Scientist: The target is a bacterial alpha-galactosidase/6-phospho-beta-glucosidase from glycosyl hydrolase family 4, possibly just one domain of it.

Target sequence: MTKFSVVVAGGGSTFTPGIVLMLLVNQDRFPLRALKFYDNDGARQEVIAEACKVILKEKAPDIAFSYTTDPEVAFSDVDFVMAHIRVGKYPMRETG

Starting nanobody sequence: EVQLVESGGGLVQAGGSLGLSCSASGLTSSIFLSGWYRQAPGKQREFVARIFSSGSTKYADTVKGRFTISRDNAKNTVYLQMNSLKPEDTAVYYCSSVTSGLEAYWGQGTLVTVSS

Modelled complex:
């Protein structure tokens, strides 16, 4: 089964925890090899990402987890981008 | 409604000490991770210290040896003891907490001014 690399754009948003939990419960249908967060607000993202890192290490240790404020790093080698569309505040990026 | 309220900020002379606290109210689940961040005028908010519910801690290199984070689980309160303060420590200090349900909360900030 092909394993996917996913980036969550807006890693510091209030929607990110729900996305992570949804991905964890759906791994049978959507297996992950990698999960990345991207956000330009490093502090806000770091708070959520550090909590998620501990949980992912315990519940899904085979998933490579990272987070970054650098969009070139974030969108490299990514199969899917997950984001909440927001008017006028955050750039949206499309990747394959 | 969950609220985080910082207190203890103020004006202090360089070389002095100041203790900050952050009380959480309205929680429906336990706190998994708490931390302190700071923002000087014209700069991005930067990490200062964090503490996990396990007691494990981490500090920014610029504050190691001078600052100590601790928590009182019974009071849902996290503390930041700041010693040997420098003018460069002048900032608004924010607490944050992440619950076991992965909900993140931020306080409104408390101003710390260190005079030379």
């Amino acid at each position: 089964m092909t394993k996917f690399s996913v980036v969550v754009a807006g890693g510091g948003s209030t929607f990110t925890p729900g996305i992570v939990l949804m991905l964890l419960v759906n791994q049978d249908r959507f297996p992950l090899r990698a999960l990345k967060f991207y956000d330009n607000d490093g502090a806000r993202q770091e708070v959520i990402a550090e909590a998620c890192k501990v949980i992912l290490k315990e519940k899904a240790p085979d998933i490579a987890f990272s987070y970054t404020t650098d969009p070139e790093v974030a969108f490299s080698d990514v199969d899917f981008v997950m984001a909440h569309i927001r008017v006028g505040k955050y750039p949206m990026r499309e990747t394959g | 409604e969950v609220q985080l309220v910082e207190s203890g900020g103020g004006l202090v002379q360089a070389g002095g000490s100041l203790g900050l606290s952050c009380s959480a109210s309205g929680l429906t689940s336990s706190i998994f991770l708490s931390g302190w961040y700071r923002q000087a005028p014209g700069k991005q908010r930067e990490f200062v210290a964090r503490i996990f519910s396990s007691g494990s801690t981490k500090y920014a290199d610029t504050v190691k040896g001078r600052f100590t984070i601790s928590r009182d689980n019974a009071k849902n309160t996290v503390y930041l003891q700041m010693n040997s303060l420098k003018p460069e420590d002048t900032a608004v200090y924010y607490c944050s907490s992440v619950t076991s349900g992965l909900e993140a909360y931020w306080g409104q900030g408390t101003l710390v001014t260190v005079s030379s």

Numbering runs sequentially along each chain, not by an antibody scheme. How does this binder sit?

Colleague: It lies mainly along a target helix running from A43 to I55. All structures and outcomes here are computed, not measured.

In the binder's CDR1, F32 rests on target A51 and V54, and L33 on E50 and A51. In CDR2, R50 forms a salt bridge with target E46 and touches E50, while F52 meets V54. In CDR3, V98 covers target V47 and A51, and L102 reaches P17 and I55. Framework residues Y37, R45 and W106 gather around target A43, with Y37 and W106 also touching V47 and Y37 hydrogen bonding to E46.

Scientist: Each trial is compared with the parent sequence, the best design so far. Binder L102 touches target P17 and I55. Evaluate L102->V: better binder, worse, or equivalent?

Colleague: A worse binder, by prediction. The variant has no reliable pose. Valine is shorter and branches near the backbone, so it may fail to span those two nonpolar residues.

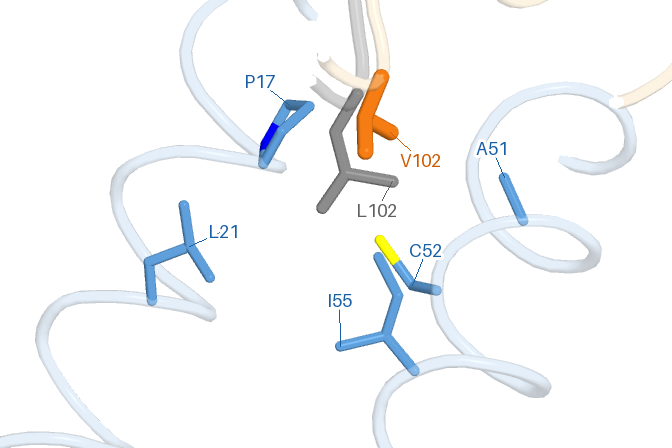
L102->V near target P17 and I55, with the old side chain gray, the new one orange and target residues blue. Dashes in these pictures mark polar contacts in a single prediction; the description keeps to bonds found in a majority of the models.

Scientist: Binder L33 lies against target E50 and A51. If L33->Y were made, would binding suffer?

Colleague: Yes, predicted binding suffers badly, and no convincing complex emerges. Tyrosine's long ring and hydroxyl may need more room than there is against the helix.

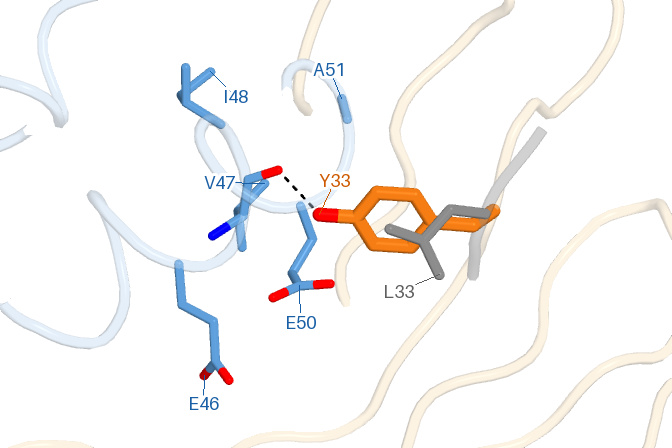
L33->Y beside target V47, E50 and A51.

Scientist: Binder R50 pairs with target E46 and touches E50. Which direction does binding move with R50->N?

Colleague: Sharply downward in the prediction, with the placement left uncertain. Asparagine is short and neutral, so it probably cannot replace arginine between these acidic residues.

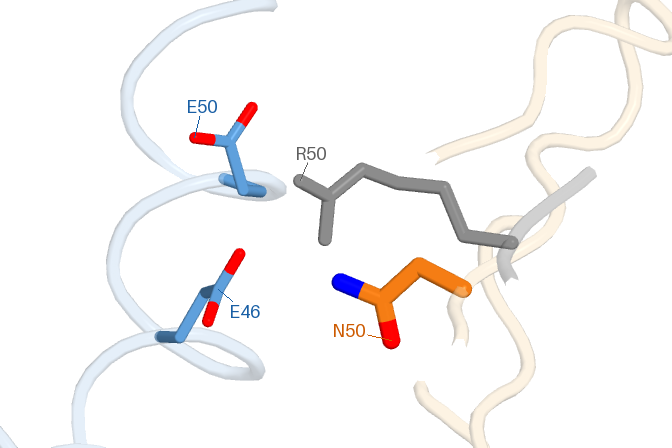
R50->N with target E46 and E50.

Scientist: Take that same arginine, with its bridge to target E46. Is binding lower or higher after R50->Y?

Colleague: Much lower, as modelled, again without a dependable pose. Tyrosine offers more reach than asparagine, but a rigid, uncharged ring seems a poor substitute here.

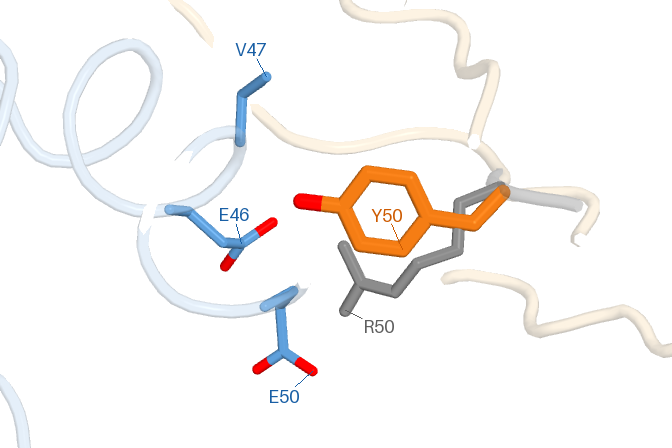
R50->Y laid onto the parent's pose, near target E46, V47 and E50.

Scientist: Binder S96, at the base of CDR3, only grazes target V47. Does S96->V strengthen binding?

Colleague: Yes, it is predicted to strengthen binding, and it joins the parent sequence. V96 now sits against target V47. Binder F32 also gains target I55, and L102 adds A51 and C52. Replacing a hydroxyl with nonpolar bulk probably suits the target's valine and helps the loops settle.

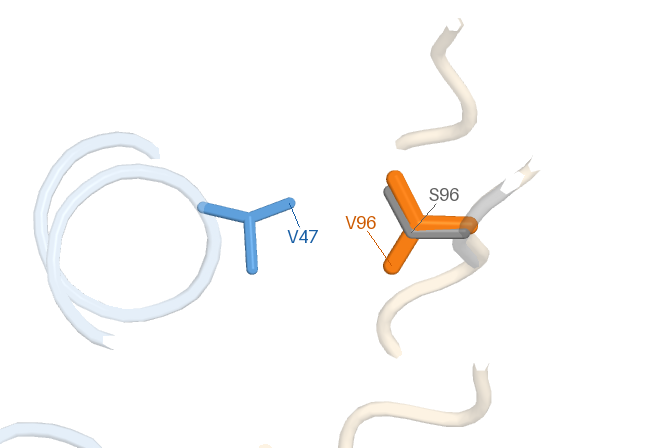
S96->V beside target V47.

Scientist: Binder L102 now touches target P17, A51, C52 and I55. Evaluate L102->W.

Colleague: The prediction is a worse binder. Tryptophan keeps target P17, A51 and I55 but loses C52. Binder W106 gains target R44, yet F32 loses I55 and A104 loses I48. With these neighbors, the large ring may shift the binder out of its closer fit.

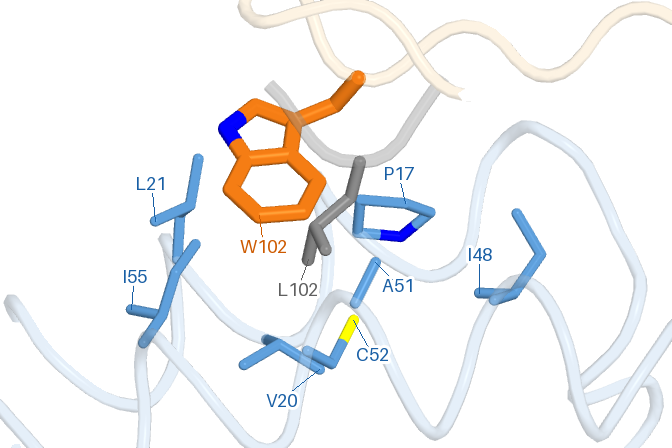
L102->W among target P17, L21, A51, C52 and I55.

Scientist: Binder A104, in CDR3, rests on target I48. Would binding suffer with A104->L?

Colleague: Yes, computed binding suffers. The leucine meets target V47 instead of I48, while binder L102 gains target L21 and gives up A51 and C52. In this parent, the added bulk seems to displace the loop.

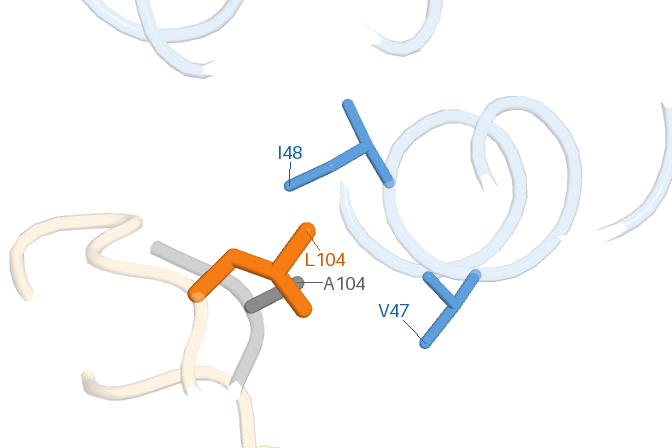
A104->L beside target V47 and I48.

Scientist: Back to binder L102, on target P17, A51, C52 and I55. Which way does binding move with L102->N?

Colleague: Steeply downward, as predicted, with no trustworthy pose. Asparagine is close to leucine in size, but its amide would probably shed water without finding good hydrogen-bond partners in this nonpolar patch.

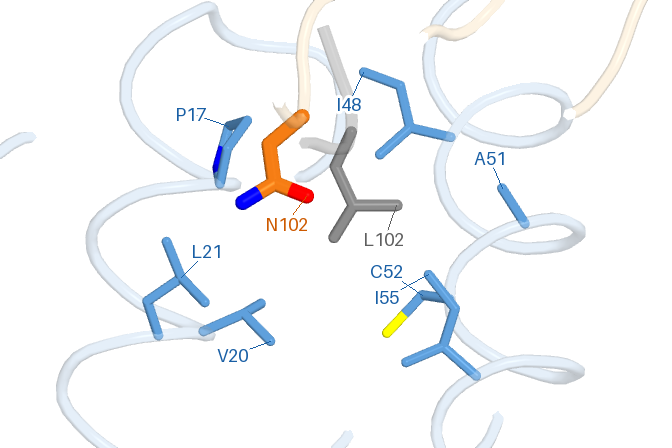
L102->N laid onto the parent's pose, near target P17, A51, C52 and I55.

Scientist: For the same leucine on the same patch, is binding lower or higher after L102->A?

Colleague: Far lower in the prediction, and the binder finds no clear position. A methyl group likely leaves the patch uncovered. Together with valine and asparagine, this suggests the site needs both reach and hydrophobicity.

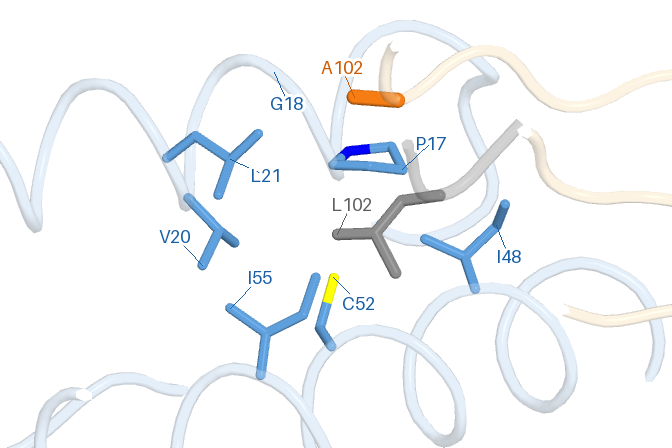
L102->A near target P17, L21, C52 and I55.

Scientist: Binder R50 still bridges to target E46 and touches E50. Does R50->K strengthen binding?

Colleague: No, predicted binding gets much weaker, and the pose is unresolved. Lysine keeps the charge, so charge alone seems insufficient. Arginine's longer side chain and flat guanidinium group may fit against the glutamates in a way none of these replacements can.

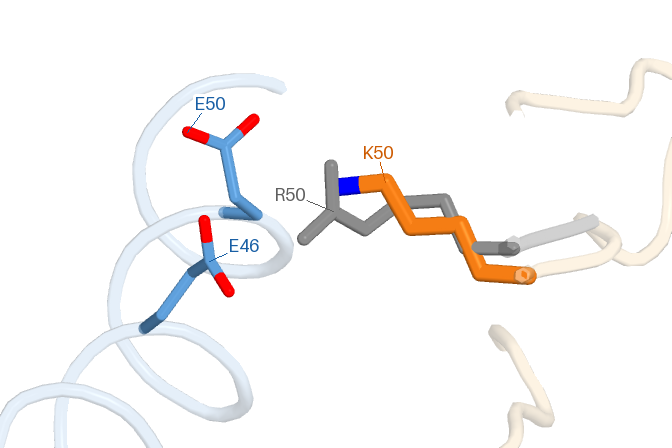
R50->K with target E46 and E50.

Scientist: Consider binder A104 and its contact with target I48. Is A104->N better, worse or equivalent?

Colleague: Much worse, as computed, with no credible complex. A polar amide is probably costly beside the hydrocarbon side chains of target V47 and I48.

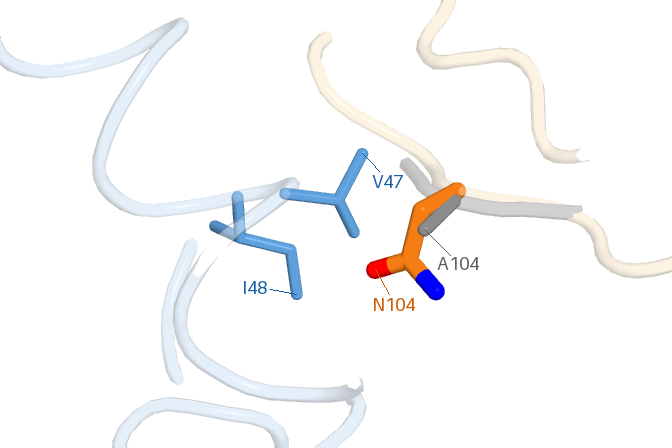
A104->N laid onto the parent's pose, beside target V47 and I48.

Scientist: Binder L33 still lies on target E50 and A51. If L33->H were made, would binding suffer?

Colleague: No, predicted binding actually improves, so the parent sequence now carries S96->V/L33->H. Histidine hydrogen bonds to the backbone of target V47 and rests against V47 and A51. Some contacts go: binder V98 loses target A51, L102 loses C52 and A104 loosens from I48. The hydrogen bond plausibly outweighs these, with a compact ring placing a polar group where the larger tyrosine could not.

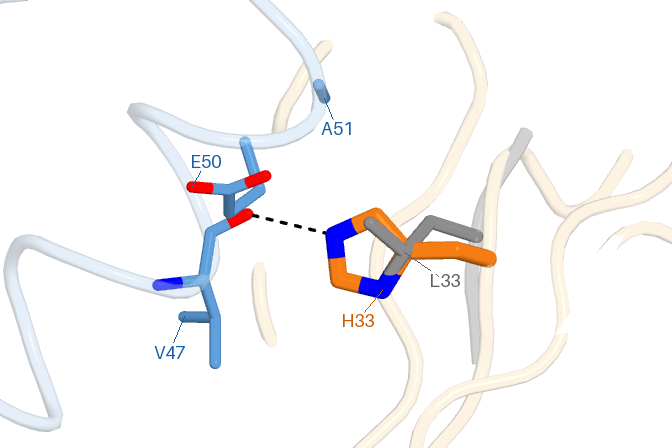
L33->H with target V47, E50 and A51.

Scientist: Binder F52 leans on target V54. Which direction does binding move with F52->Y?

Colleague: Nowhere; the prediction stays about flat, and the parent keeps phenylalanine. Tyrosine only brushes target E50 and V54. This position may be peripheral enough to tolerate the looser contact.

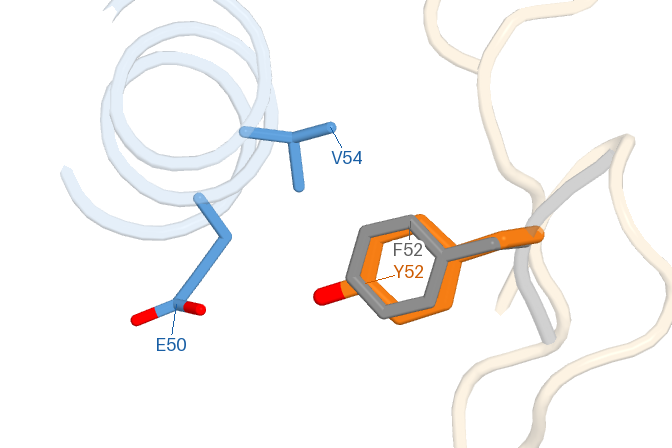
F52->Y near target E50 and V54.

Scientist: In this parent, binder A104 just skims target V47 and I48. Is binding lower or higher after A104->L now?

Colleague: Much lower, as modelled, and this time without a reliable pose. A loose contact apparently doesn't guarantee room for a larger residue in the loop as it stands. The contacts don't explain why the penalty grows.

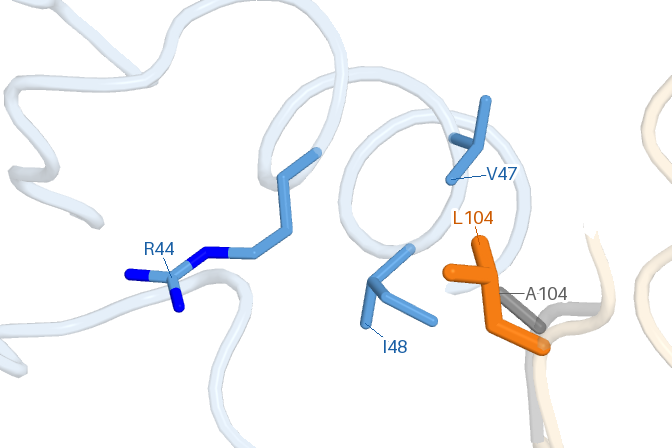
A104->L laid onto the parent's pose, near target R44, V47 and I48.

Scientist: With that alanine still skimming target V47 and I48, does A104->K strengthen binding?

Colleague: No, binding is expected to weaken greatly, and no firm placement emerges. Lysine would bring a positive charge to nonpolar residues and near target R44, both likely unfavorable.

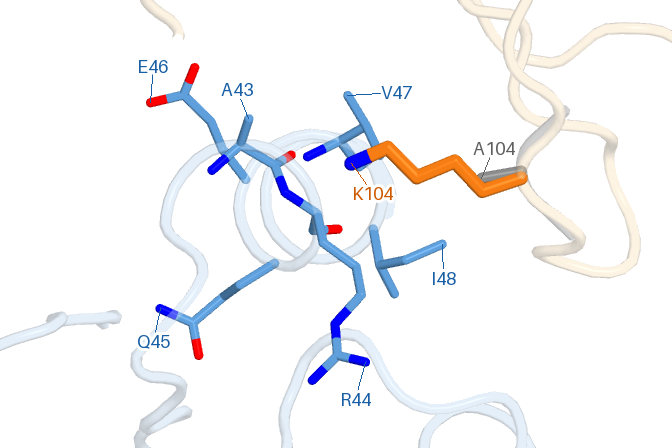
A104->K laid onto the parent's pose, near target R44, V47 and I48.

Scientist: Binder G101, in CDR3, makes only glancing contact with target P17. Evaluate G101->E.

Colleague: Equivalent, by prediction, so glycine stays. Glutamate has the same faint contact with target P17. Its side chain probably faces solvent, where the charge matters little.

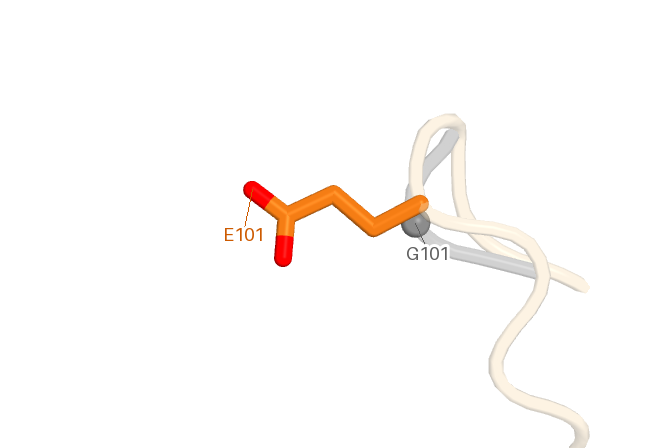
G101->E, with no target residue close enough to be drawn.

Scientist: Binder V98 touches target V47, L102 touches P17 and I55, and A104 skims V47 and I48. If V98->F/L102->W/A104->L were made together, would binding suffer?

Colleague: No, predicted binding improves greatly, and all three substitutions enter the parent sequence. F98 spreads across target P17, V47, I48 and A51. W102 holds P17 and I55, and L104 lies against R44, V47 and I48. The gain comes even though binder R50 loses its salt bridge to target E46, so that bridge is dispensable in this arrangement.

L102->W and A104->L each scored below their parents when made alone, which suggests the larger side chains fit together as one nonpolar surface. But V98->F has no trial of its own, so no single substitution can take the credit.

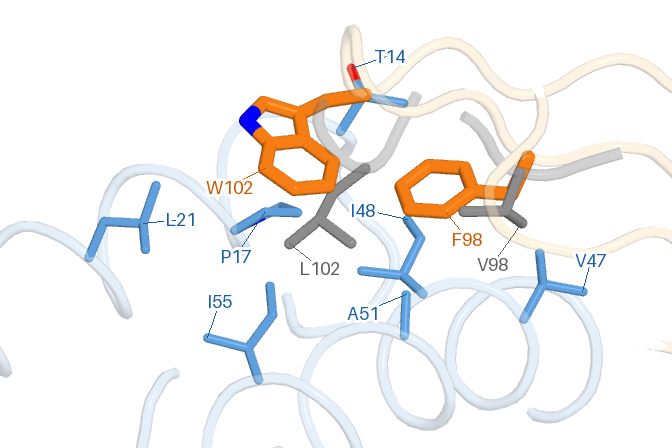
L102->W and V98->F among target P17, V47, I48, A51 and I55.

Scientist: Binder F98 now covers target P17, V47, I48 and A51. Which direction does binding move with F98->W?

Colleague: Far downward in the prediction, with no convincing pose. Phenylalanine may already fill the space, leaving too little for tryptophan's double ring.

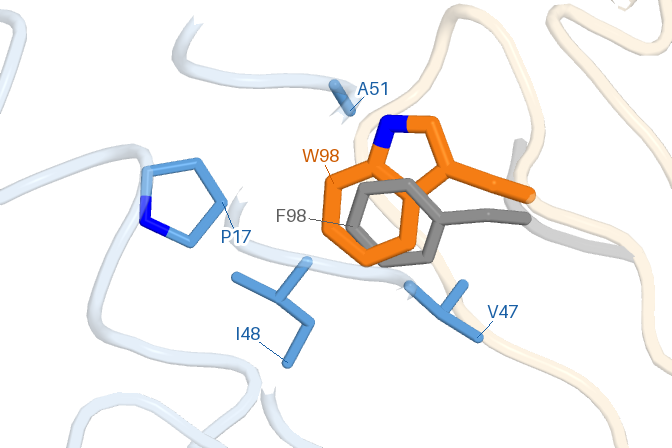
F98->W among target P17, V47, I48 and A51.

Scientist: Binder F32 sits on target A51, V54 and I55. Is binding lower or higher after F32->Y?

Colleague: Lower, as computed. Tyrosine keeps target A51 and I55 but loses V54. Accommodating the hydroxyl may tilt the ring away from this nonpolar surface.

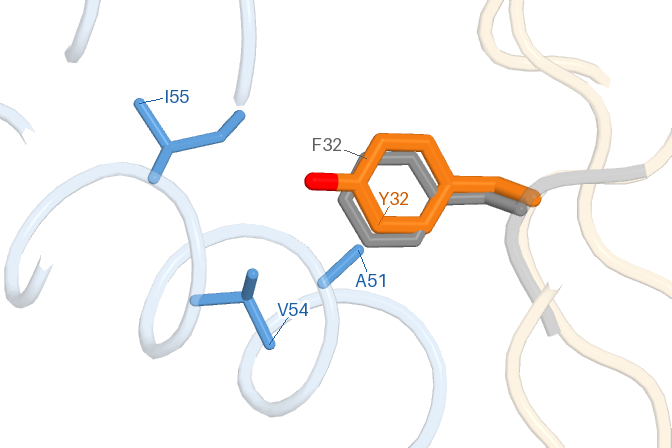
F32->Y against target A51, V54 and I55.

Scientist: Which design is best overall?

Colleague: The one carrying L33->H/S96->V/V98->F/L102->W/A104->L. It is predicted to bind far better than the starting design, with a confidently modelled interface.

Final sequence: EVQLVESGGGLVQAGGSLGLSCSASGLTSSIFHSGWYRQAPGKQREFVARIFSSGSTKYADTVKGRFTISRDNAKNTVYLQMNSLKPEDTAVYYCVSFTSGWELYWGQGTLVTVSS

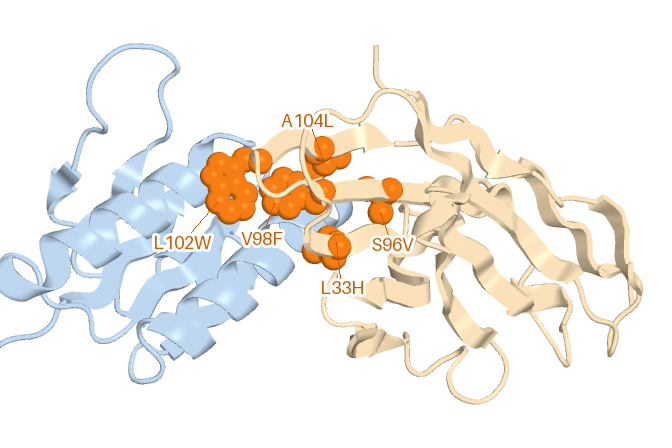
The final complex, with the target pale blue, the binder pale orange and the side chains that differ from the start as orange spheres.

Scientist: So what does this target want from a binder?

Colleague: The predictions favor close nonpolar coverage of target V47, I48, A51, V54 and I55, extending to P17. On the binder, that means valine at 96, phenylalanine at 32 and the combination of F98, W102 and L104, whose bulk is best taken as a set. They also favor precisely placed polar groups: binder H33 bonding to the backbone of target V47, and Y37 to E46. Arginine is preferred at binder 50, beside target E50, though its replacements were all assessed while the salt bridge was present.

Binder 52 tolerates tyrosine and 101 tolerates glutamate, without gain. Binder K58 sits near the like charge of target K53, but no trial addresses it. The predictions argue against short or polar side chains at binder 102, polar or charged ones at 104, enlarging 102 or 104 alone, tyrosine at 32 or 33, and tryptophan at 98.